Interviewer: The target is the Transcriptional regulator TetR C-terminal Firmicutes type domain-containing protein from Streptococcus criceti.

Its sequence: MEEACRPVAKDLSHITPAENRLFLNNILHAVDHNRFIIHQLLTSQPASFSAAFHQMIVTTNLEGSHEHGLTIDPASIHIFSGAIVSFVNYWLLDTNLSLEKAQEKLFATIGNLRLT

The starting minibinder: SSFFLDKILKKAKKIKKSKYGKKAMKAFEKFKKELKENPDNADEIVDEFKEKLLDILNEVIEDDNDEELKDYIIKMLVGALFFQAFVVPGLKNQ

In silico complex, binder last:
């Protein structure tokens, strides 16, 4: 179990736009795979879902960066996480964007945020 | 890593006493056992775990409406989503 976790970042000196793109693409791919579940949670339990989703993004990035010897600015990761949660809400409740279009739009909006 | 789900589990000790909390715990233990025994089927195993968690959540909403229990099950669901997104690919490359 513990030996199977693999963060995608390879350059321990910084997180690049390409690494941000991969992370964002993976998150939105997971959202797309689970559209029914996530849409149901956003409509029936929005506060609890948003808090859990936010915390998982923060936790995933803090643990991944720690494993690579990076220190993420806490304010930056919380802003990054909030933006992702807000975008998923918009994407699934207010649009019919395809996964590919959603990935492009999210990355164009926040893909260049510095987290270190 | 896989401790995301274990971390959630450790914080939910008082939820374990409820009927639905016990169901969620049993589902999680079965998920861990199946994943250890059959890592090549990890995507399917995680999908089954998520389906079970969603079923339990719907029962809590209809029958019990316990806010703390709903939050707990939702945290497990989100943890499973992230586990499938970020951990399972590493298992299949083992």
């Amino acid at each position: 179990m513990e030996e199977a976790c693999r963060p995608v970042a390879k350059d321990l000196s910084h997180i690049t736009p390409a690494e941000n793109r991969l992370f964002l693409n993976n998150i939105l791919h997971a959202v797309d795979h689970n559209r029914f579940i996530i849409h149901q949670l956003l409509t029936s339990q929005p506060a609890s879902f948003s808090a859990a989703f936010h915390q998982m993004i923060v936790t995933t990035n803090l643990e991944g960066s720690h494993e690579h010897g990076l220190t993420i600015d806490p304010a930056s990761i919380h802003i990054f996480s909030g933006a992702i949660v807000s975008f998923v809400n918009y994407w699934l409740l207010d649009t019919n964007l395809s996964l590919e279009k959603a990935q492009e739009k999210l990355f164009a909006t926040i893909g260049n945020l510095r987290l270190t | 890593s896989s401790f995301f789900l274990d971390k959630i589990l450790k914080k939910a000790k008082k939820i374990k006493k409820s009927k639905y909390g016990k169901k969620a715990m049993k589902a999680f233990e079965k998920f861990k056992k199946e994943l250890k025994e059959n890592p090549d089927n990890a995507d399917e195993i995680v999908d089954e775990f998520k389906e079970k968690l969603l079923d339990i959540l719907n029962e809590v909403i209809e029958d019990d409406n316990d806010e703390e229990l709903k939050d707990y099950i939702i945290k497990m669901l989100v943890g499973a989503l992230f586990f499938q997104a970020f951990v399972v690919p590493g298992l299949k490359n083992q």

Designer: Every structure and every effect on binding here is a computational prediction, not a measurement.

Interviewer: The first trial changes the binder's L to S at position 35 in helix 2, and D to E at position 71 in helix 4. L35 grazes target M1, and D71 hydrogen-bonds to target S48. Does this compromise recognition?

Designer: No, predicted recognition is essentially unaffected. S35 still grazes M1, while E71 loses the hydrogen bond, which suggests that bond is dispensable. The starting design remains the incumbent, the design each trial builds on.

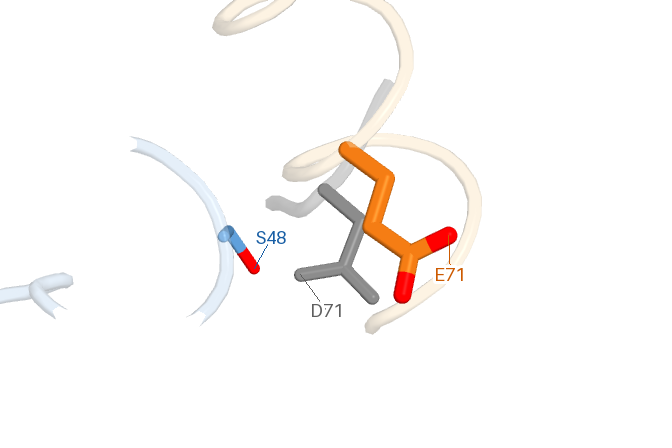
D to E at position 71 beside target S48, with the old side chain gray, the new one orange and the target blue. In every panel, a dashed line is a polar contact in that particular model; the text follows the consensus of the predictions, so the two can differ.

Interviewer: Next come F to L at position 3 in helix 1 and, in helix 4, V to R at position 87 and L to I at position 91. F3 brushes target E63, V87 brushes target A4 and C5, and L91 rests on A4. Is binding strengthened?

Designer: No, predicted binding stays about the same, so the incumbent stands. The binder shifts, with L3 against target E63, I91 against target H68 and R87 lacking a steady partner. Contacts gained and lost may cancel out.

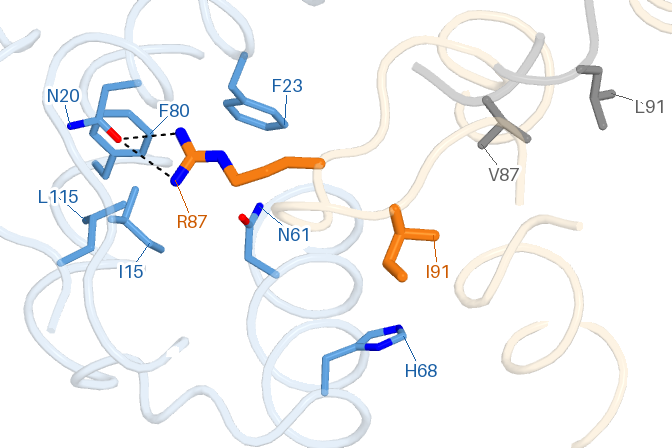
V to R at position 87 and L to I at position 91 near target F23 and H68, with the old binder overlaid on the new pose.

Interviewer: What affinity change is expected from L to Y at position 35, V to G at position 87 and Q to E at position 94, the binder's last residue? The originals lightly touch the target around M1, A4 and C5.

Designer: A large decrease, and the binder can no longer be placed reliably. Glycine may destabilize helix 4, but such faint contacts don't explain the loss.

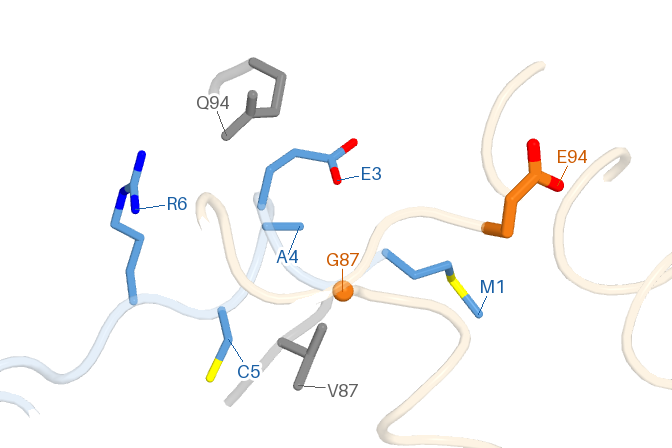
V to G at position 87 and Q to E at position 94, overlaid on the earlier pose near target A4 and C5.

Interviewer: Take K to A at position 16, in a loop without steady target contact, plus G to A at position 79 and G to E at position 90. These helix 4 glycines graze target M56 and A4, respectively. Weaker or stronger?

Designer: Neither, by prediction. A79 still grazes M56, and A16 and E90 make no lasting contact, so these changes seem peripheral. None is kept.

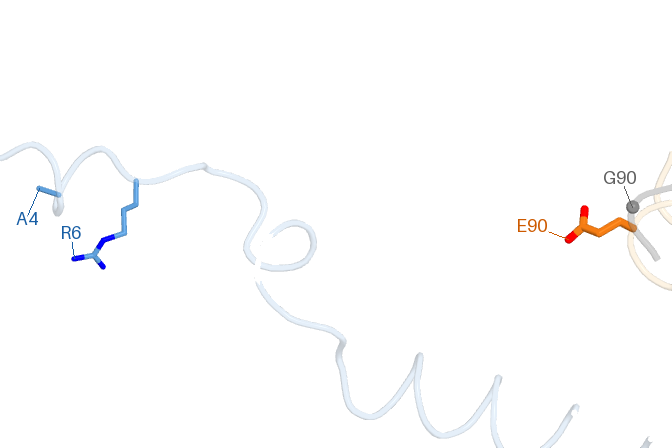
G to E at position 90, near target A4 and R6.

Interviewer: Now F to Y at position 4 and K to M at position 7 in helix 1, with E to Q at position 67 in helix 4. F4 lies against target M56 and T60, K7 forms a salt bridge with target E63, and E67 has no steady partner. Should these go into affinity maturation?

Designer: Yes; they are predicted to boost binding, and this becomes the incumbent. Y4 sits against target M56 and T59, M7 has no steady contact, and Q67 brushes target Q45 and S48. Tyrosine's ring and hydroxyl may suit a patch of methionine and threonine, but no single change can take the credit.

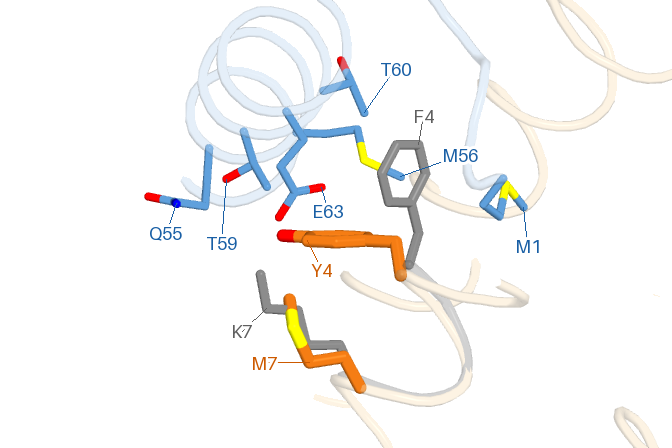
F to Y at position 4 and K to M at position 7, with target M56, T59, T60 and E63.

Interviewer: In helix 4, consider V to M at position 78 and F to M at position 86. V78 nestles among target F49, A52, F53 and M56, and F86 against target F23, N26 and I27. Is the association less stable?

Designer: Yes, the modelled association is less stable. M86 keeps those partners, but M78 loses M56, and binder I74 loses target F49. Flexible methionines may fit these hydrophobic surfaces less snugly than a compact valine and a rigid ring.

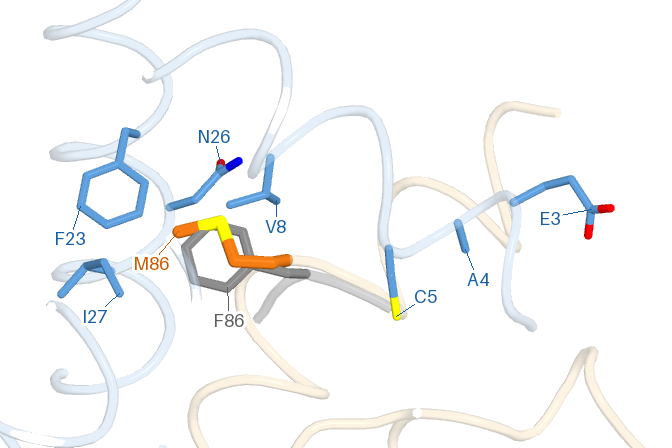
F to M at position 86, with target F23, N26 and I27.

Interviewer: Then L to F at position 5 in helix 1, and L to V at position 81 in helix 4. L5 has no steady contact, while L81 meets target A30, N34 and I38. Is recognition compromised?

Designer: No, computed recognition is about the same, and the incumbent stays. F5 remains out of contact and V81 keeps only N34, so a smaller aliphatic side chain seems tolerable there.

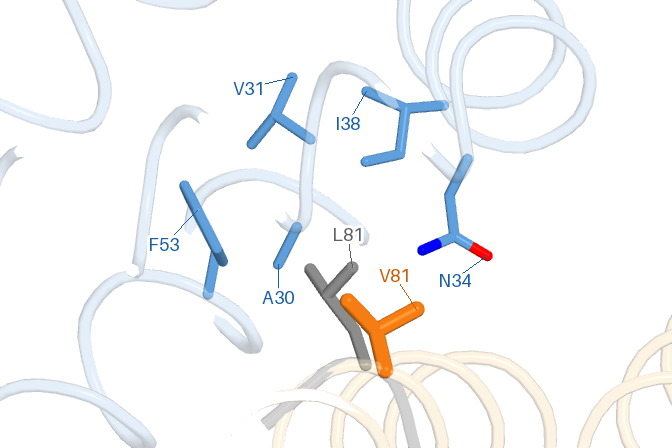
L to V at position 81, with target A30, N34 and I38.

Interviewer: What about L to Y at position 54 in helix 3, and L to Y at position 77 in helix 4? L54 skims target I37 and Q40, and L77 leans on target L41. Do they strengthen binding?

Designer: Yes, they strengthen predicted binding, and both join the incumbent. Y54 covers target I37, Q40 and L41, while Y77 presses on I37 and L41 and hydrogen-bonds to target N34. The larger rings probably fill space that the leucines leave open, though their contributions aren't separated.

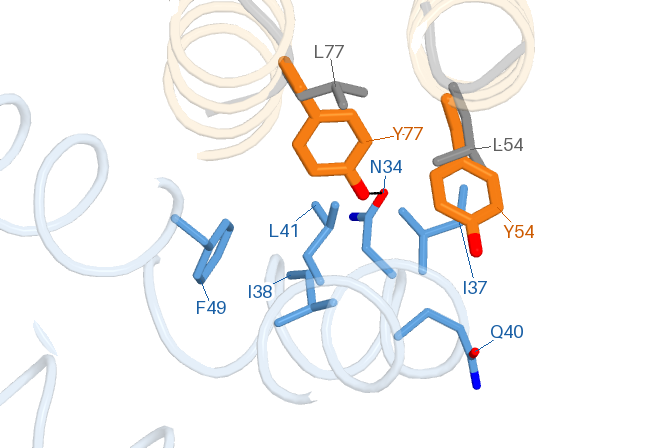
L to Y at positions 54 and 77, with target N34, I37, Q40 and L41.

Interviewer: Next are K to R at position 50 in helix 3 and L to W at position 81. K50 hydrogen-bonds to target N34, which L81 touches along with A30 and I38. What is the expected affinity change?

Designer: A decrease. R50 keeps the bond, and W81 hydrogen-bonds to the target's A30 backbone and reaches its V31, F49 and F53. But binder V78 loses F53, so the bulky ring may crowd its neighbours. Extra contacts need not mean a better fit.

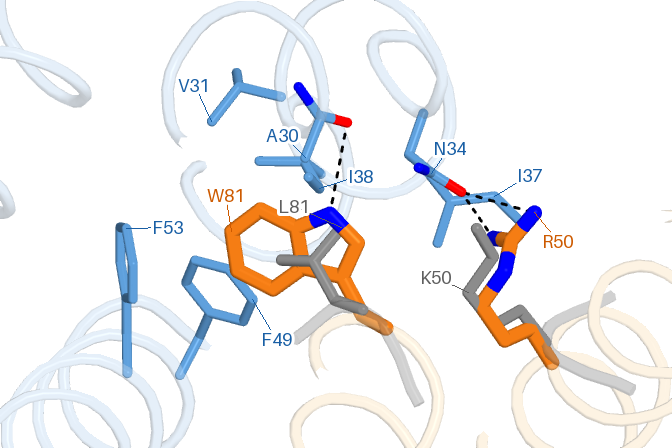
L to W at position 81 and K to R at position 50, with target A30, N34, F49 and F53.

Interviewer: Take F to K at position 3 and V to Y at position 78. F3 now rests on target T59 and E63, and V78 on the target's F49, A52, F53 and M56. Weaker or stronger?

Designer: Much weaker, in the prediction. K3 hydrogen-bonds to the backbone of target T60, but binder Y4 loses the bond it makes to T60 in the incumbent. Y78 loses M56. Like methionine, tyrosine may be too big there, although neither is tested alone.

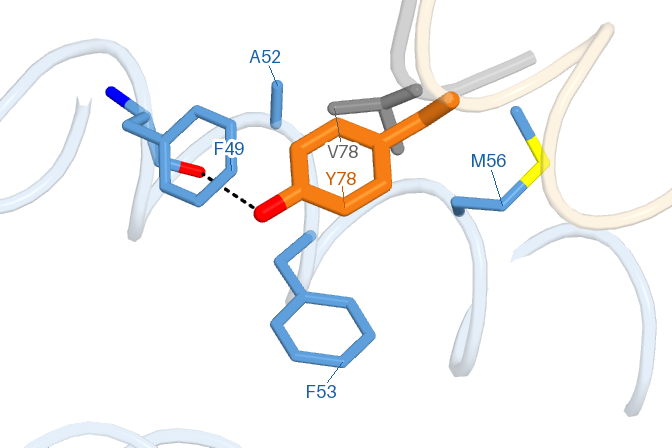
V to Y at position 78, with target F49, A52, F53 and M56.

Interviewer: Now L to E at position 57 in helix 3, L to N at position 81 and V to A at position 87. L57 grazes target L41, L81 fills its site beside target N34, and V87 currently has no steady contact. Are these worth maturing?

Designer: No; they seem to undermine predicted binding severely. The binder shifts, E57 loses contact, and A87 only skims the target's N-terminal end. N81 hydrogen-bonds to N34 but gives up target A30 and I38. That bond probably cannot repay the lost hydrophobic packing.

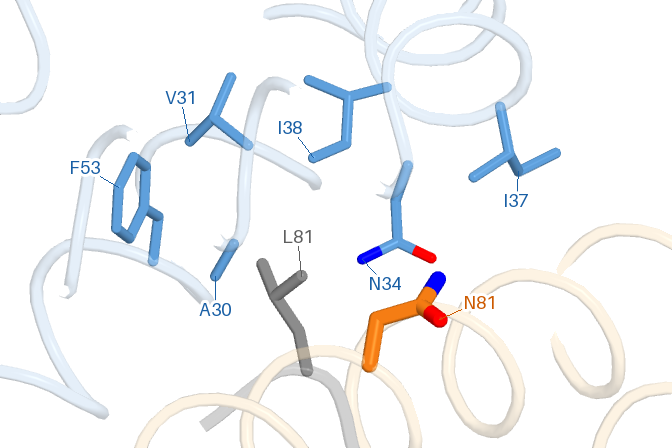
L to N at position 81, with target A30, N34 and I38.

Interviewer: Consider E to M at position 51 in helix 3 and Y to Q at position 77. E51 brushes target I37, while Y77 engages target N34, I37 and L41. Does the association become less stable?

Designer: No, computed stability is about the same, and the incumbent holds. M51 and Q77 both lie against I37, while binder Y54 trades I37 and L41 for target F36. Methionine may make up for some of the missing ring.

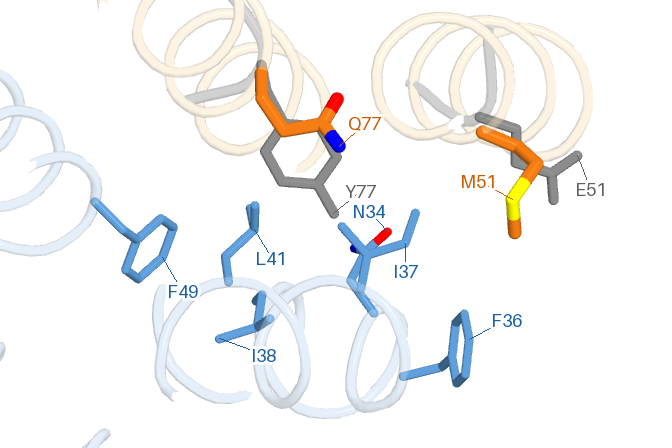
Y to Q at position 77 and E to M at position 51, with target N34, F36, I37 and L41.

Interviewer: Within helix 4 come I to Y at position 74, P to I at position 89 and G to L at position 90. I74 contacts target Q45, S48 and F49, P89 has no steady partner, and G90 grazes target R6. Does recognition suffer?

Designer: Yes, predicted recognition is badly compromised, and no dependable binding arrangement emerges. Tyrosine may overfill the site at position 74, but the other changes could also matter.

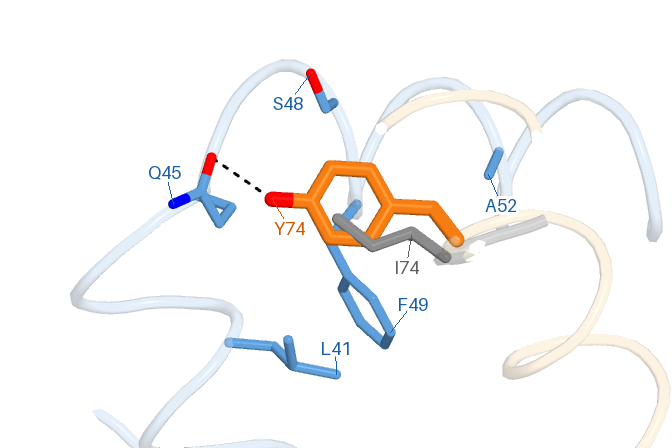
I to Y at position 74, with target Q45, S48 and F49.

Interviewer: Then M to E at position 7, Y to D at position 54 and G to E at position 90. In the incumbent, M7 lies on target M56 and T59, Y54 covers target I37, Q40 and L41, and G90 skims target R6. Is binding stronger?

Designer: No, predicted binding gets weaker. D54 retains only I37, and neither glutamate finds a steady partner. Since E90 appears harmless in an earlier trial, the likelier cause is charge replacing packing at position 7, 54 or both.

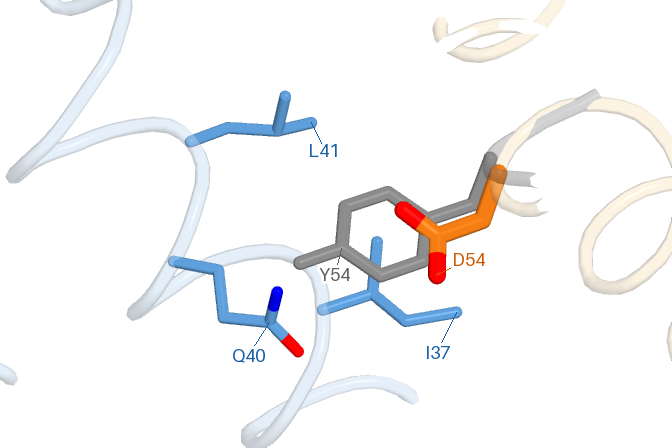
Y to D at position 54, with target I37, Q40 and L41.

Interviewer: Next, M to Q at position 7, E to A at position 51 and L to F at position 81. On the target, M7 meets M56 and T59, E51 grazes I37, and L81 meets A30, N34 and I38. What is expected for affinity?

Designer: A large decrease, with the binder's placement too uncertain to read contacts. Phenylalanine may crowd position 81, and the polar Q7 may add to the cost.

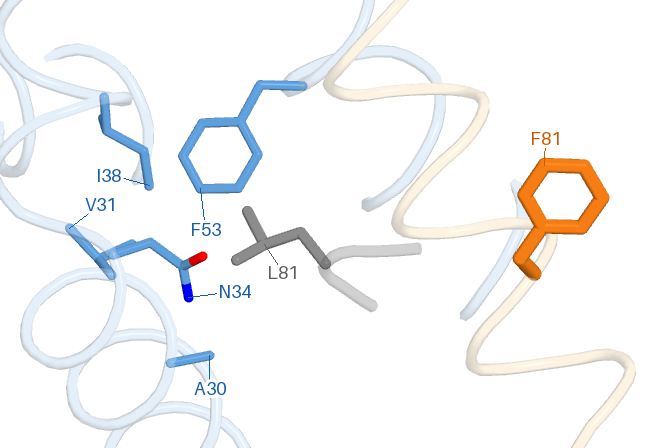
L to F at position 81, overlaid on the earlier pose near target A30, N34 and I38.

Interviewer: Take L to I at position 57 and G to A at position 79, where the originals just reach target L41 and M56, respectively. Weaker or stronger?

Designer: Neither, as modelled, so they aren't kept. I57 settles against L41, and A79 still just reaches M56. Both sites seem to accept modest nonpolar substitutions.

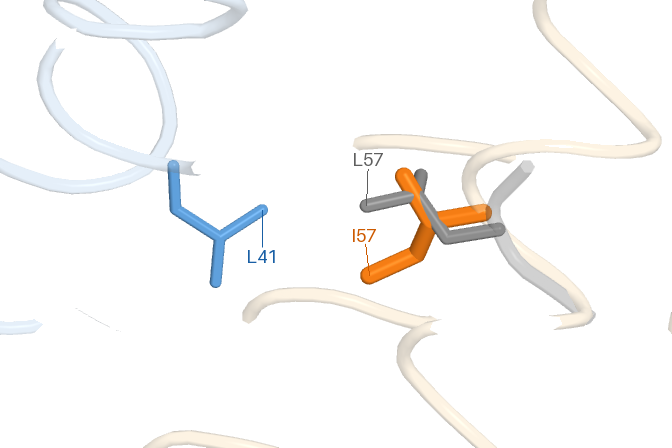
L to I at position 57, beside target L41.

Interviewer: Now L to K at position 81 and A to S at position 85, a helical turn apart. L81 sits among target A30, N34 and I38, and A85 brushes target N26 and A30. Should they go into maturation?

Designer: No; they are predicted to undermine binding greatly, leaving no trustworthy pose. Burying lysine's charge in a largely nonpolar site is a plausible cause, though serine may contribute.

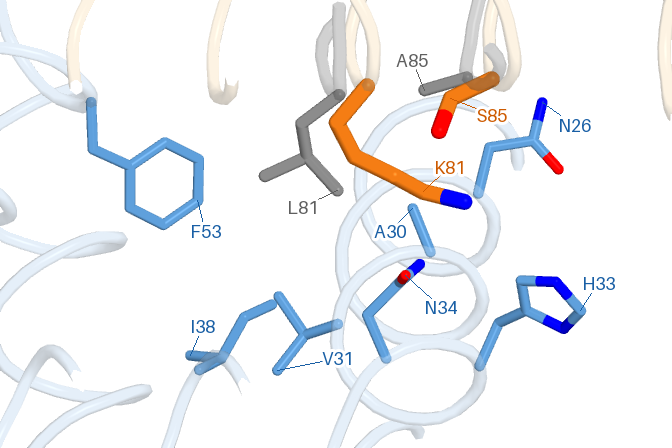
L to K at position 81 and A to S at position 85, with target N26, A30, N34 and I38.

Interviewer: Consider I to H at position 74, G to M at position 79 and L to H at position 81. On the target, I74 meets Q45, S48 and F49, G79 grazes M56, and L81 meets A30, N34 and I38. Is the complex destabilized?

Designer: Yes, it is predicted to be far less stable, with no reliable arrangement. Polar histidine rings probably replace aliphatic side chains poorly here, and methionine may lack room.

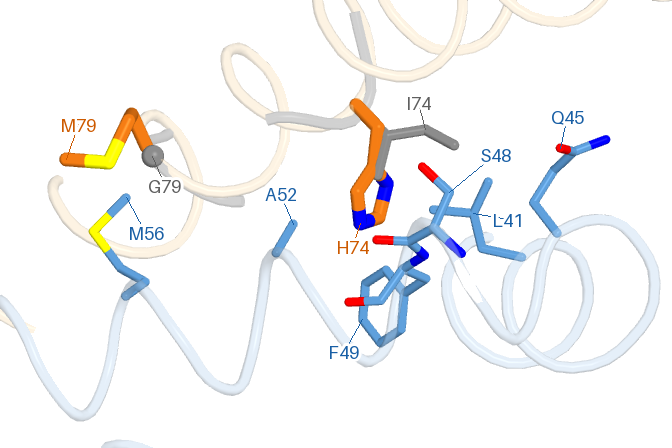
I to H at position 74 and G to M at position 79, overlaid on the earlier pose near target Q45, F49 and M56.

Interviewer: Then Y to Q at position 54 with, in helix 4, L to F at position 81 and Q to A at position 84. On the target, Y54 covers I37, Q40 and L41, L81 meets A30, N34 and I38, and Q84 skims H33 and N34. Is recognition compromised?

Designer: Yes, predicted recognition is compromised. Q54 keeps only I37, and A84 has no steady contact. F81 adds target V31 and F53, but the binder shifts and helix 1 loses contacts. Crowding at position 81 and thinner packing at 54 could both contribute.

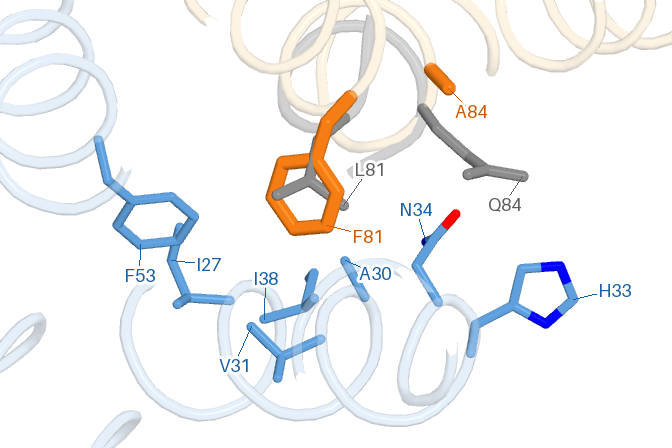
L to F at position 81 and Q to A at position 84, with target V31, H33, N34 and F53.

Interviewer: Which design comes out best overall?

Designer: The incumbent carrying Y4, M7, Y54, Q67 and Y77. It is predicted to bind far better than the start, with a confidently modelled interface.

Its sequence: SSFYLDMILKKAKKIKKSKYGKKAMKAFEKFKKELKENPDNADEIVDEFKEKLYDILNEVIEDDNDQELKDYIIKMYVGALFFQAFVVPGLKNQ

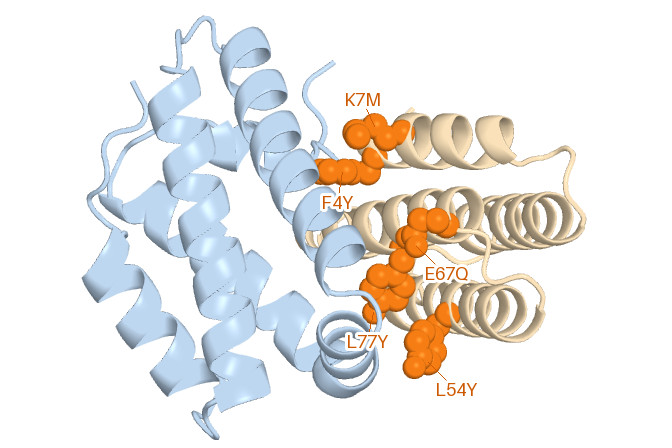
The final complex, with the target pale blue, the binder pale orange and side chains that differ from the start as orange spheres.

Interviewer: What does this target want from a binder?

Designer: The predictions favor a hydrophobic face on helix 4. Aliphatic I74, V78 and L81 meet the target around F49, F53 and I38. Aromatic F82, never varied, lies against target I27, F53, M56 and I57, and F86 against target V8, F23, N26 and I27.

Beside that core, they favor broad coverage of target I37 and L41, supplied by Y54 and Y77, although M51 with Q77 does about as well. On helix 1 they favor aromatic or nonpolar side chains, with F3, Y4 and M7 spanning the target from M56 to E63. Binder D47, K50, K70 and D71 add hydrogen bonds to target H33, N34, Q45 and S48, respectively.

The predictions disfavor designs with rings at position 74, larger residues at 78, polar replacements for the ring at 54, and aromatic, polar or charged residues at 81, where valine is tolerated. Those changes all come bundled with others, so the recurring pattern at position 81 is the firmest guide: keep it aliphatic and modest in size.